# Editing a nanobody against the pyocin activator PrtN

The target was a pyocin activator PrtN family protein from Methylococcaceae, or possibly one domain of it.

Target sequence: MQHKVSTYFALLAEFGSAHIPLDSIAQKFLDIDVQTAKNKAAKQQLPFPCIRINGQKSPWFVDAGVLAIFLDQKMEEAQKTWKKMNE

Starting nanobody: QVKLQESGGGLVQPGESLTLSCAVSVRLSSKAWLGWYRQAPGKQREMVASIFSEDNINYLDSVKGRFTVSRDNTKNTVKLQMNSLKPEDTAIYYCNAFFTYRGKAEQYWGQGTQVTVSS

The site centred on a hydrophobic patch formed by target loop residues Phe48, Pro49 and Ile51 and helix residues Val66 and Ile69, bordered by polar His19, Asp63 and Gln73. The binder covered the patch with Trp33, Met47 and Phe98. Numbering is sequential along each chain, not an antibody scheme.

All structures and binding effects here were computed rather than measured, so even the plausible ones remain predictions. Each mutant was made from, and compared with, the best design so far, called the working design.

## G103P

G103P greatly reduced predicted binding. The backbone of binder Gly103, in CDR3, had hydrogen-bonded to target Gln73, and the mutant could not be placed reliably. Proline lacks an amide hydrogen and restricts the backbone, so it may have distorted the loop.

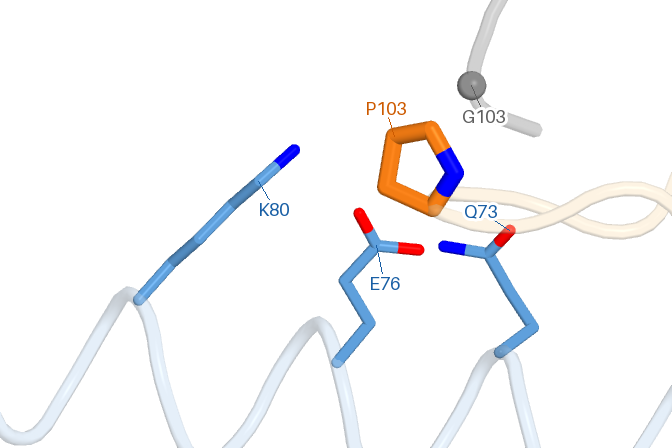
G103P overlaid on the earlier pose, with the old residue gray, the new one orange, and target Gln73, Glu76 and Lys80 blue. These views use one predicted model apiece and draw its polar contacts as dashes; some don't hold up in repeat predictions, and the text doesn't count them.

## K31R and F98Y

K31R with F98Y improved predicted binding, and both were carried forward. In CDR1, Lys31 had only grazed target Ile69, whereas arginine packed against it and formed a salt bridge with target Asp72. In CDR3, Tyr98 kept phenylalanine's hydrophobic contacts. Neither edit could be credited alone.

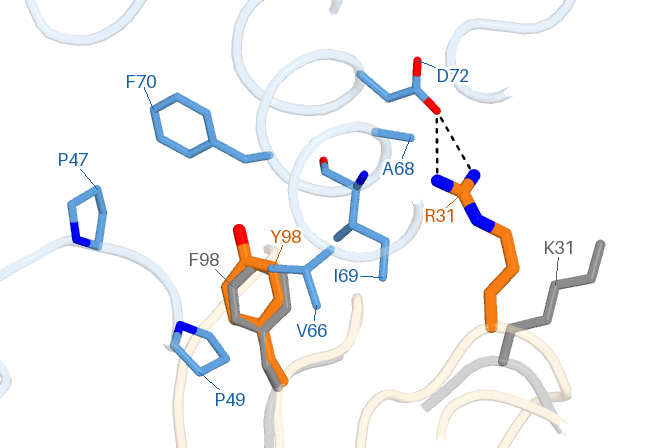
K31R and F98Y beside target Pro49, Ile69 and Asp72.

## N56D and T100N

The N56D, T100N mutant came out ahead in the prediction and became the working design. CDR2 residue 56 switched its hydrogen bond from target Asp63 to Tyr8, while CDR3 residue 100 went from a glancing contact to a hydrogen bond with target Gln73. The new bonds may have outweighed placing a negative charge near Asp63, although other contacts also shifted.

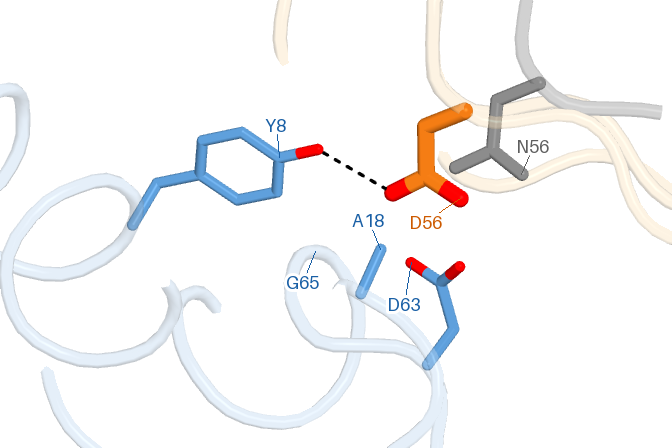
N56D near target Tyr8 and Asp63.

## N58L

N58L gave a much poorer predicted binder. Binder Asn58 had hydrogen-bonded to target His19 and Asp63. Leucine packed against target His19, Ile51 and Ile53 but could form neither bond, suggesting that this edge needed a polar partner.

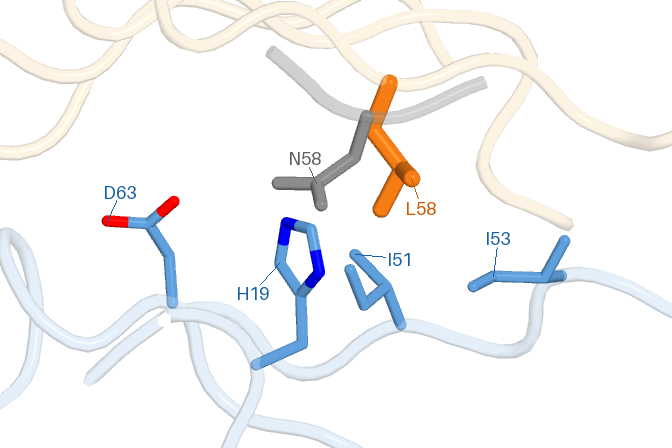
N58L among target His19, Ile51, Ile53 and Asp63.

## D56S and Q107N

Together, D56S and Q107N reduced predicted binding. Binder Ser56 bonded to target Asp63 instead of Tyr8, and the shorter Asn107 lay against target Phe48 instead of Pro49. Relieving the charge repulsion apparently did not compensate for what was lost.

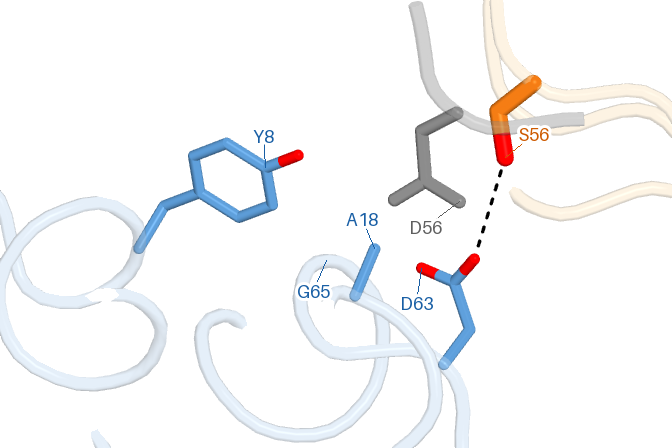
D56S near target Tyr8 and Asp63.

## D56E and Y98F

D56E with Y98F came out behind in the prediction. The longer binder Glu56 lost the bond to target Tyr8 while staying near the like-charged Asp63. Binder Phe98 still covered the patch, so the contacts pointed toward D56E without isolating it.

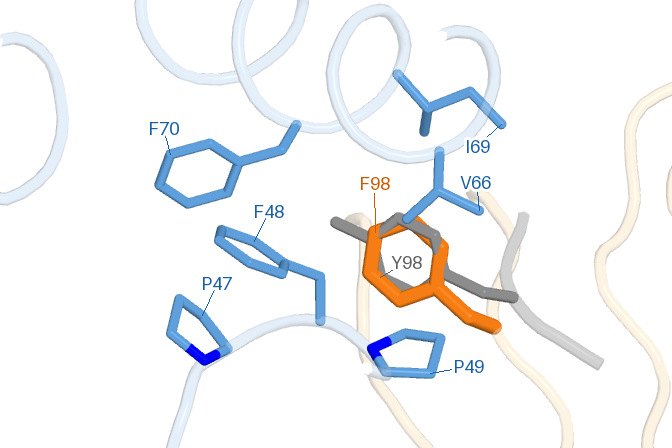
Y98F against target Phe48, Pro49, Val66, Ile69 and Phe70.

## N96L

N96L was predicted to be advantageous and joined the working design. Binder Asn96 had scarcely reached target Pro49, whereas leucine packed against it. A nonpolar side chain probably suited the proline ring better than an amide did.

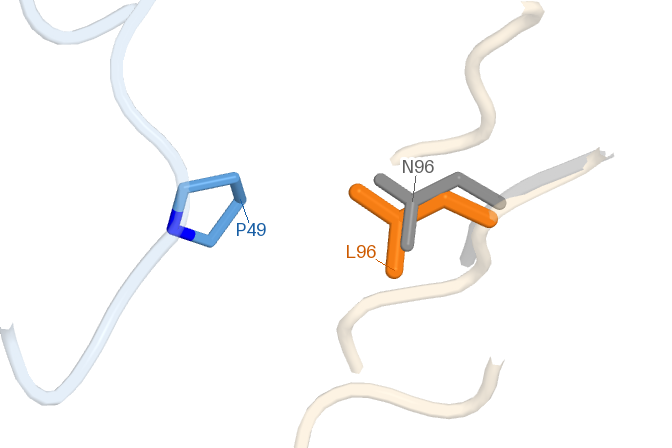
N96L beside target Pro49.

## F52L and L96M

Predicted binding was sharply reduced by F52L with L96M. Binder Phe52 had rested on target Tyr8 and Gly65, but leucine only skimmed the surface, and binder Asp56 lost its bond to Tyr8. Methionine maintained contact with target Pro49, making the missing ring the likelier cause.

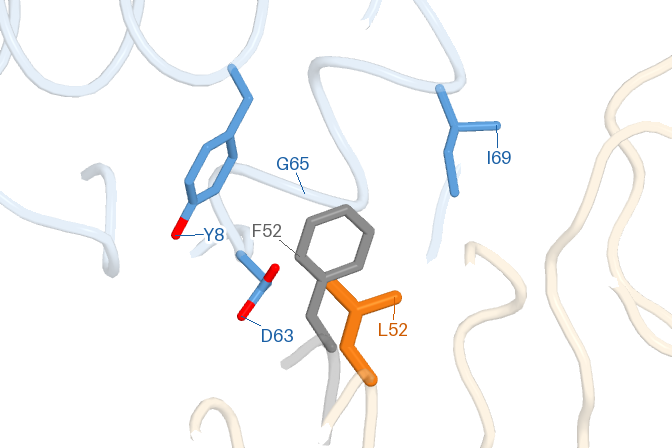
F52L near target Tyr8, Asp63 and Gly65.

## Y98F

Y98F alone left predicted binding essentially unchanged, and the working design kept tyrosine. Both rings covered target Phe48, Pro49, Val66 and Ile69, so the hydroxyl seemed dispensable. This further implicated D56E in the earlier pair.

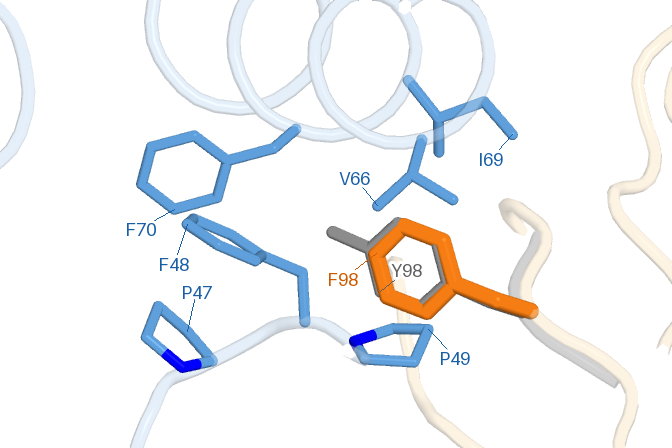
Y98F beside target Phe48, Pro49, Val66 and Ile69.

## W33V and F99L

W33V with F99L was predicted to be severely damaging, and no dependable binding geometry emerged. Binder Trp33 had spanned target Pro49, Ile51, Asp63 and Val66, while binder Phe99 had only brushed target Ile69. Losing the broad indole was therefore the more plausible explanation.

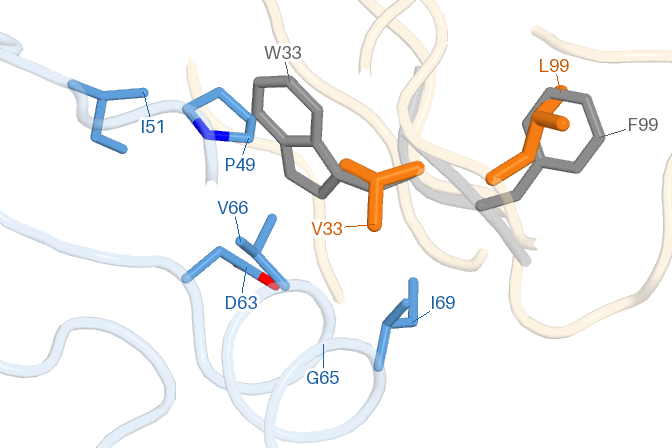
W33V and F99L overlaid on the earlier pose, near target Pro49, Ile51, Val66 and Ile69.

## D56M and Y59N

The D56M, Y59N mutant fell far behind in the prediction. Binder Met56 could not keep the hydrogen bond to target Tyr8 and hardly met it. Binder residue 59 stayed at the fringe of target Ile53, so any cost of Y59N was not evident from its contacts.

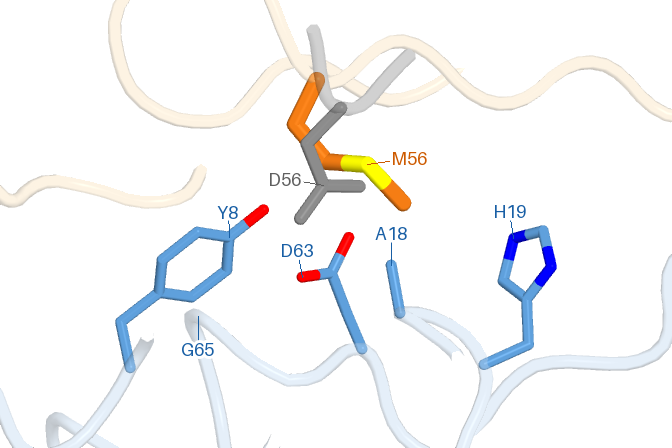
D56M near target Tyr8, His19 and Asp63.

## F99R and A105K

F99R and A105K produced a far poorer predicted binder, whose placement was uncertain. Binder Ala105 had nestled against target Gln73 and bonded to it through the backbone, while binder Phe99 had been peripheral. Long, positive side chains may have crowded or reshaped CDR3.

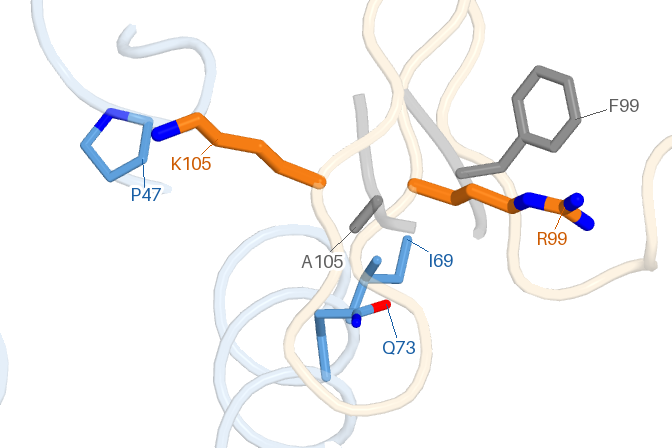
F99R and A105K overlaid on the earlier pose, near target Pro47, Ile69 and Gln73.

## R31Y and L96Q

R31Y with L96Q strongly reduced predicted binding. Binder residue 31 traded its salt bridge with target Asp72 for packing against target Val5. The binder's polar Gln96 barely reached target Pro49, and its Trp33 lost contact with target Pro49 and Ile51, suggesting a loosened hydrophobic centre.

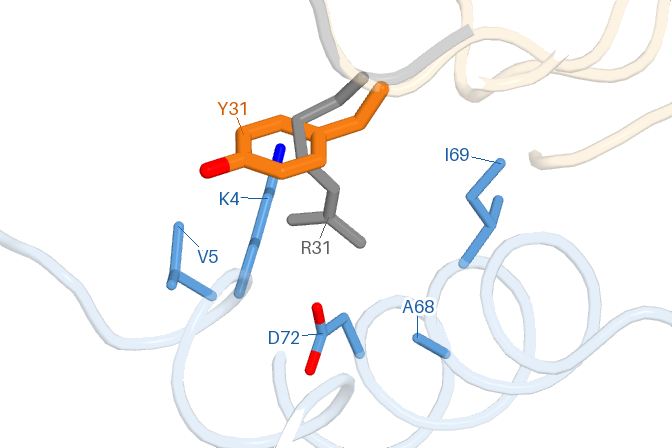
R31Y near target Val5, Ile69 and Asp72.

## W33K

W33K was predicted to be highly damaging. Lysine gained a salt bridge with target Asp63 but lost tryptophan's packing against target Pro49 and Ile51, and CDR2 lost contacts too. A charge pair apparently could not replace a wide aromatic surface.

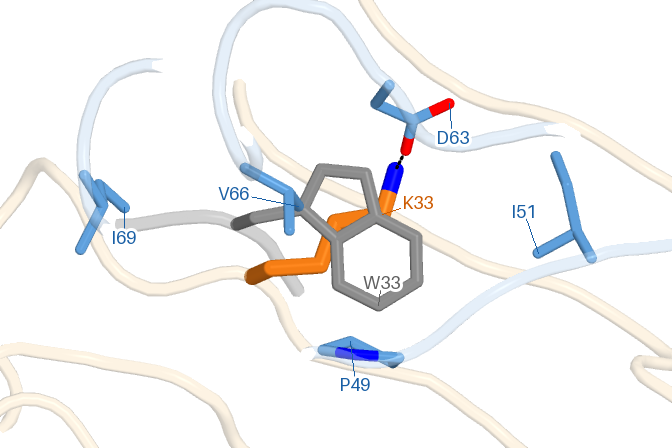
W33K among target Pro49, Ile51, Asp63 and Val66.

## L96I and Y98V

L96I with Y98V came out far behind in the prediction and yielded no trustworthy complex. Binder Leu96 and Tyr98 had both lain against target Pro49, with the ring extending across the patch. Valine was probably too small to do likewise, although isoleucine's different branching may also have mattered.

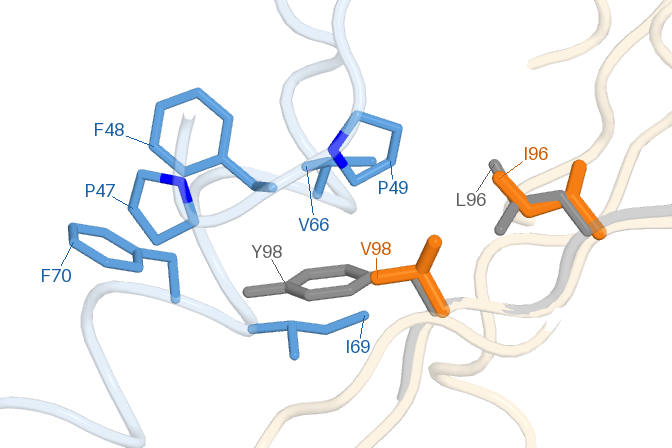
L96I and Y98V overlaid on the earlier pose, near target Phe48, Pro49, Val66 and Ile69.

## Y98F and Q107N

Y98F with Q107N was predicted to be tolerated, but brought no gain and was not kept. Binder Phe98 preserved the ring contacts, while Asn107 retained target Phe48 but lost Pro49 and a hydrogen bond to the target Leu46 backbone. This tolerance suggested that D56S had caused the earlier loss alongside Q107N.

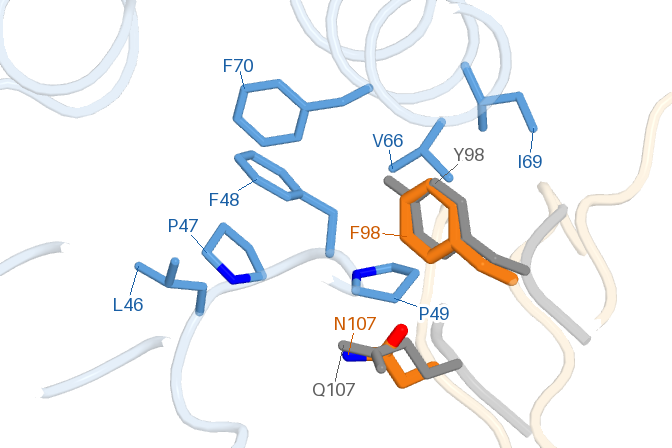
Y98F and Q107N near target Leu46, Phe48 and Pro49.

## R31K

Predicted binding was about the same with R31K, so arginine stayed. Lysine gave up the salt bridge with target Asp72 and merely grazed target Ile69, implying that the bridge added little. Since K31R and F98Y could each now be reversed without clear cost, their joint benefit remained unassigned.

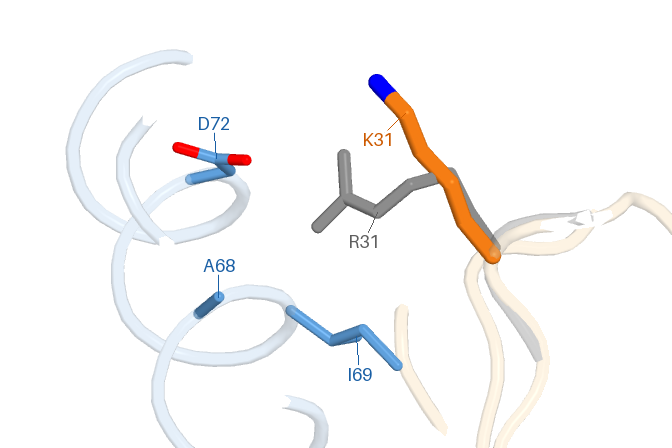
R31K near target Ala68, Ile69 and Asp72.

## W33L and G103T

W33L and G103T made a much poorer predicted binder. Of tryptophan's partners, binder Leu33 retained only target Val66, and CDR2 lost the same contacts as with W33K. Binder Thr103 kept the backbone bond to target Gln73, so W33L was the likelier cause.

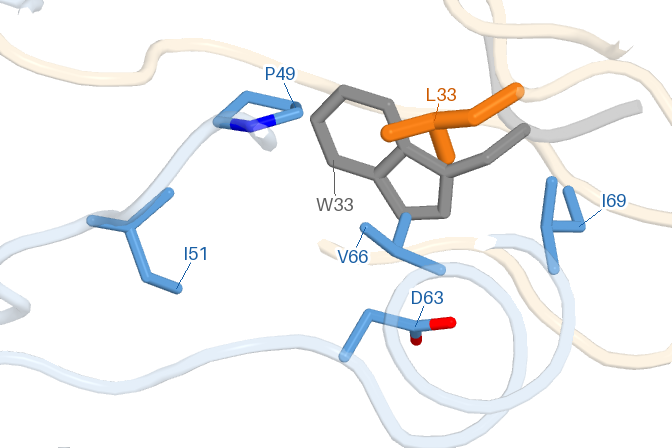
W33L among target Pro49, Ile51, Asp63 and Val66.

## The final design and what the target wants

The best design carried K31R, N56D, N96L, F98Y and T100N, and was a far better predicted binder than the starting nanobody.

Final sequence: QVKLQESGGGLVQPGESLTLSCAVSVRLSSRAWLGWYRQAPGKQREMVASIFSEDDINYLDSVKGRFTVSRDNTKNTVKLQMNSLKPEDTAIYYCLAYFNYRGKAEQYWGQGTQVTVSS

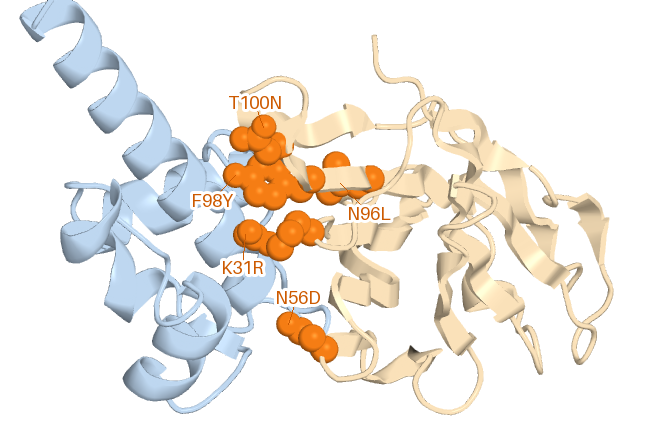
The final complex, with the target pale blue, the binder pale orange and the side chains that differ from the start as orange spheres.

The predictions favored broad nonpolar cover over target Pro49 and its neighbours: tryptophan at binder position 33, leucine at 96, and tyrosine or phenylalanine at 98. Around target Tyr8, His19 and Asp63, they favored the binder's hydrogen-bonding Asn58 and, on evidence from paired edits, Asp56 and aromatic Phe52. Target Gln73 was met by binder Asn100 and the backbones of the small Gly103 and Ala105. Binder positions 31 and 107 accepted conservative changes.

The predictions argued against shrinking the binder's central aromatic residues, trading their packing for a salt bridge, replacing CDR2's hydrogen-bonding side chains with hydrophobic ones, and introducing proline or long, positive side chains into CDR3 near target Gln73.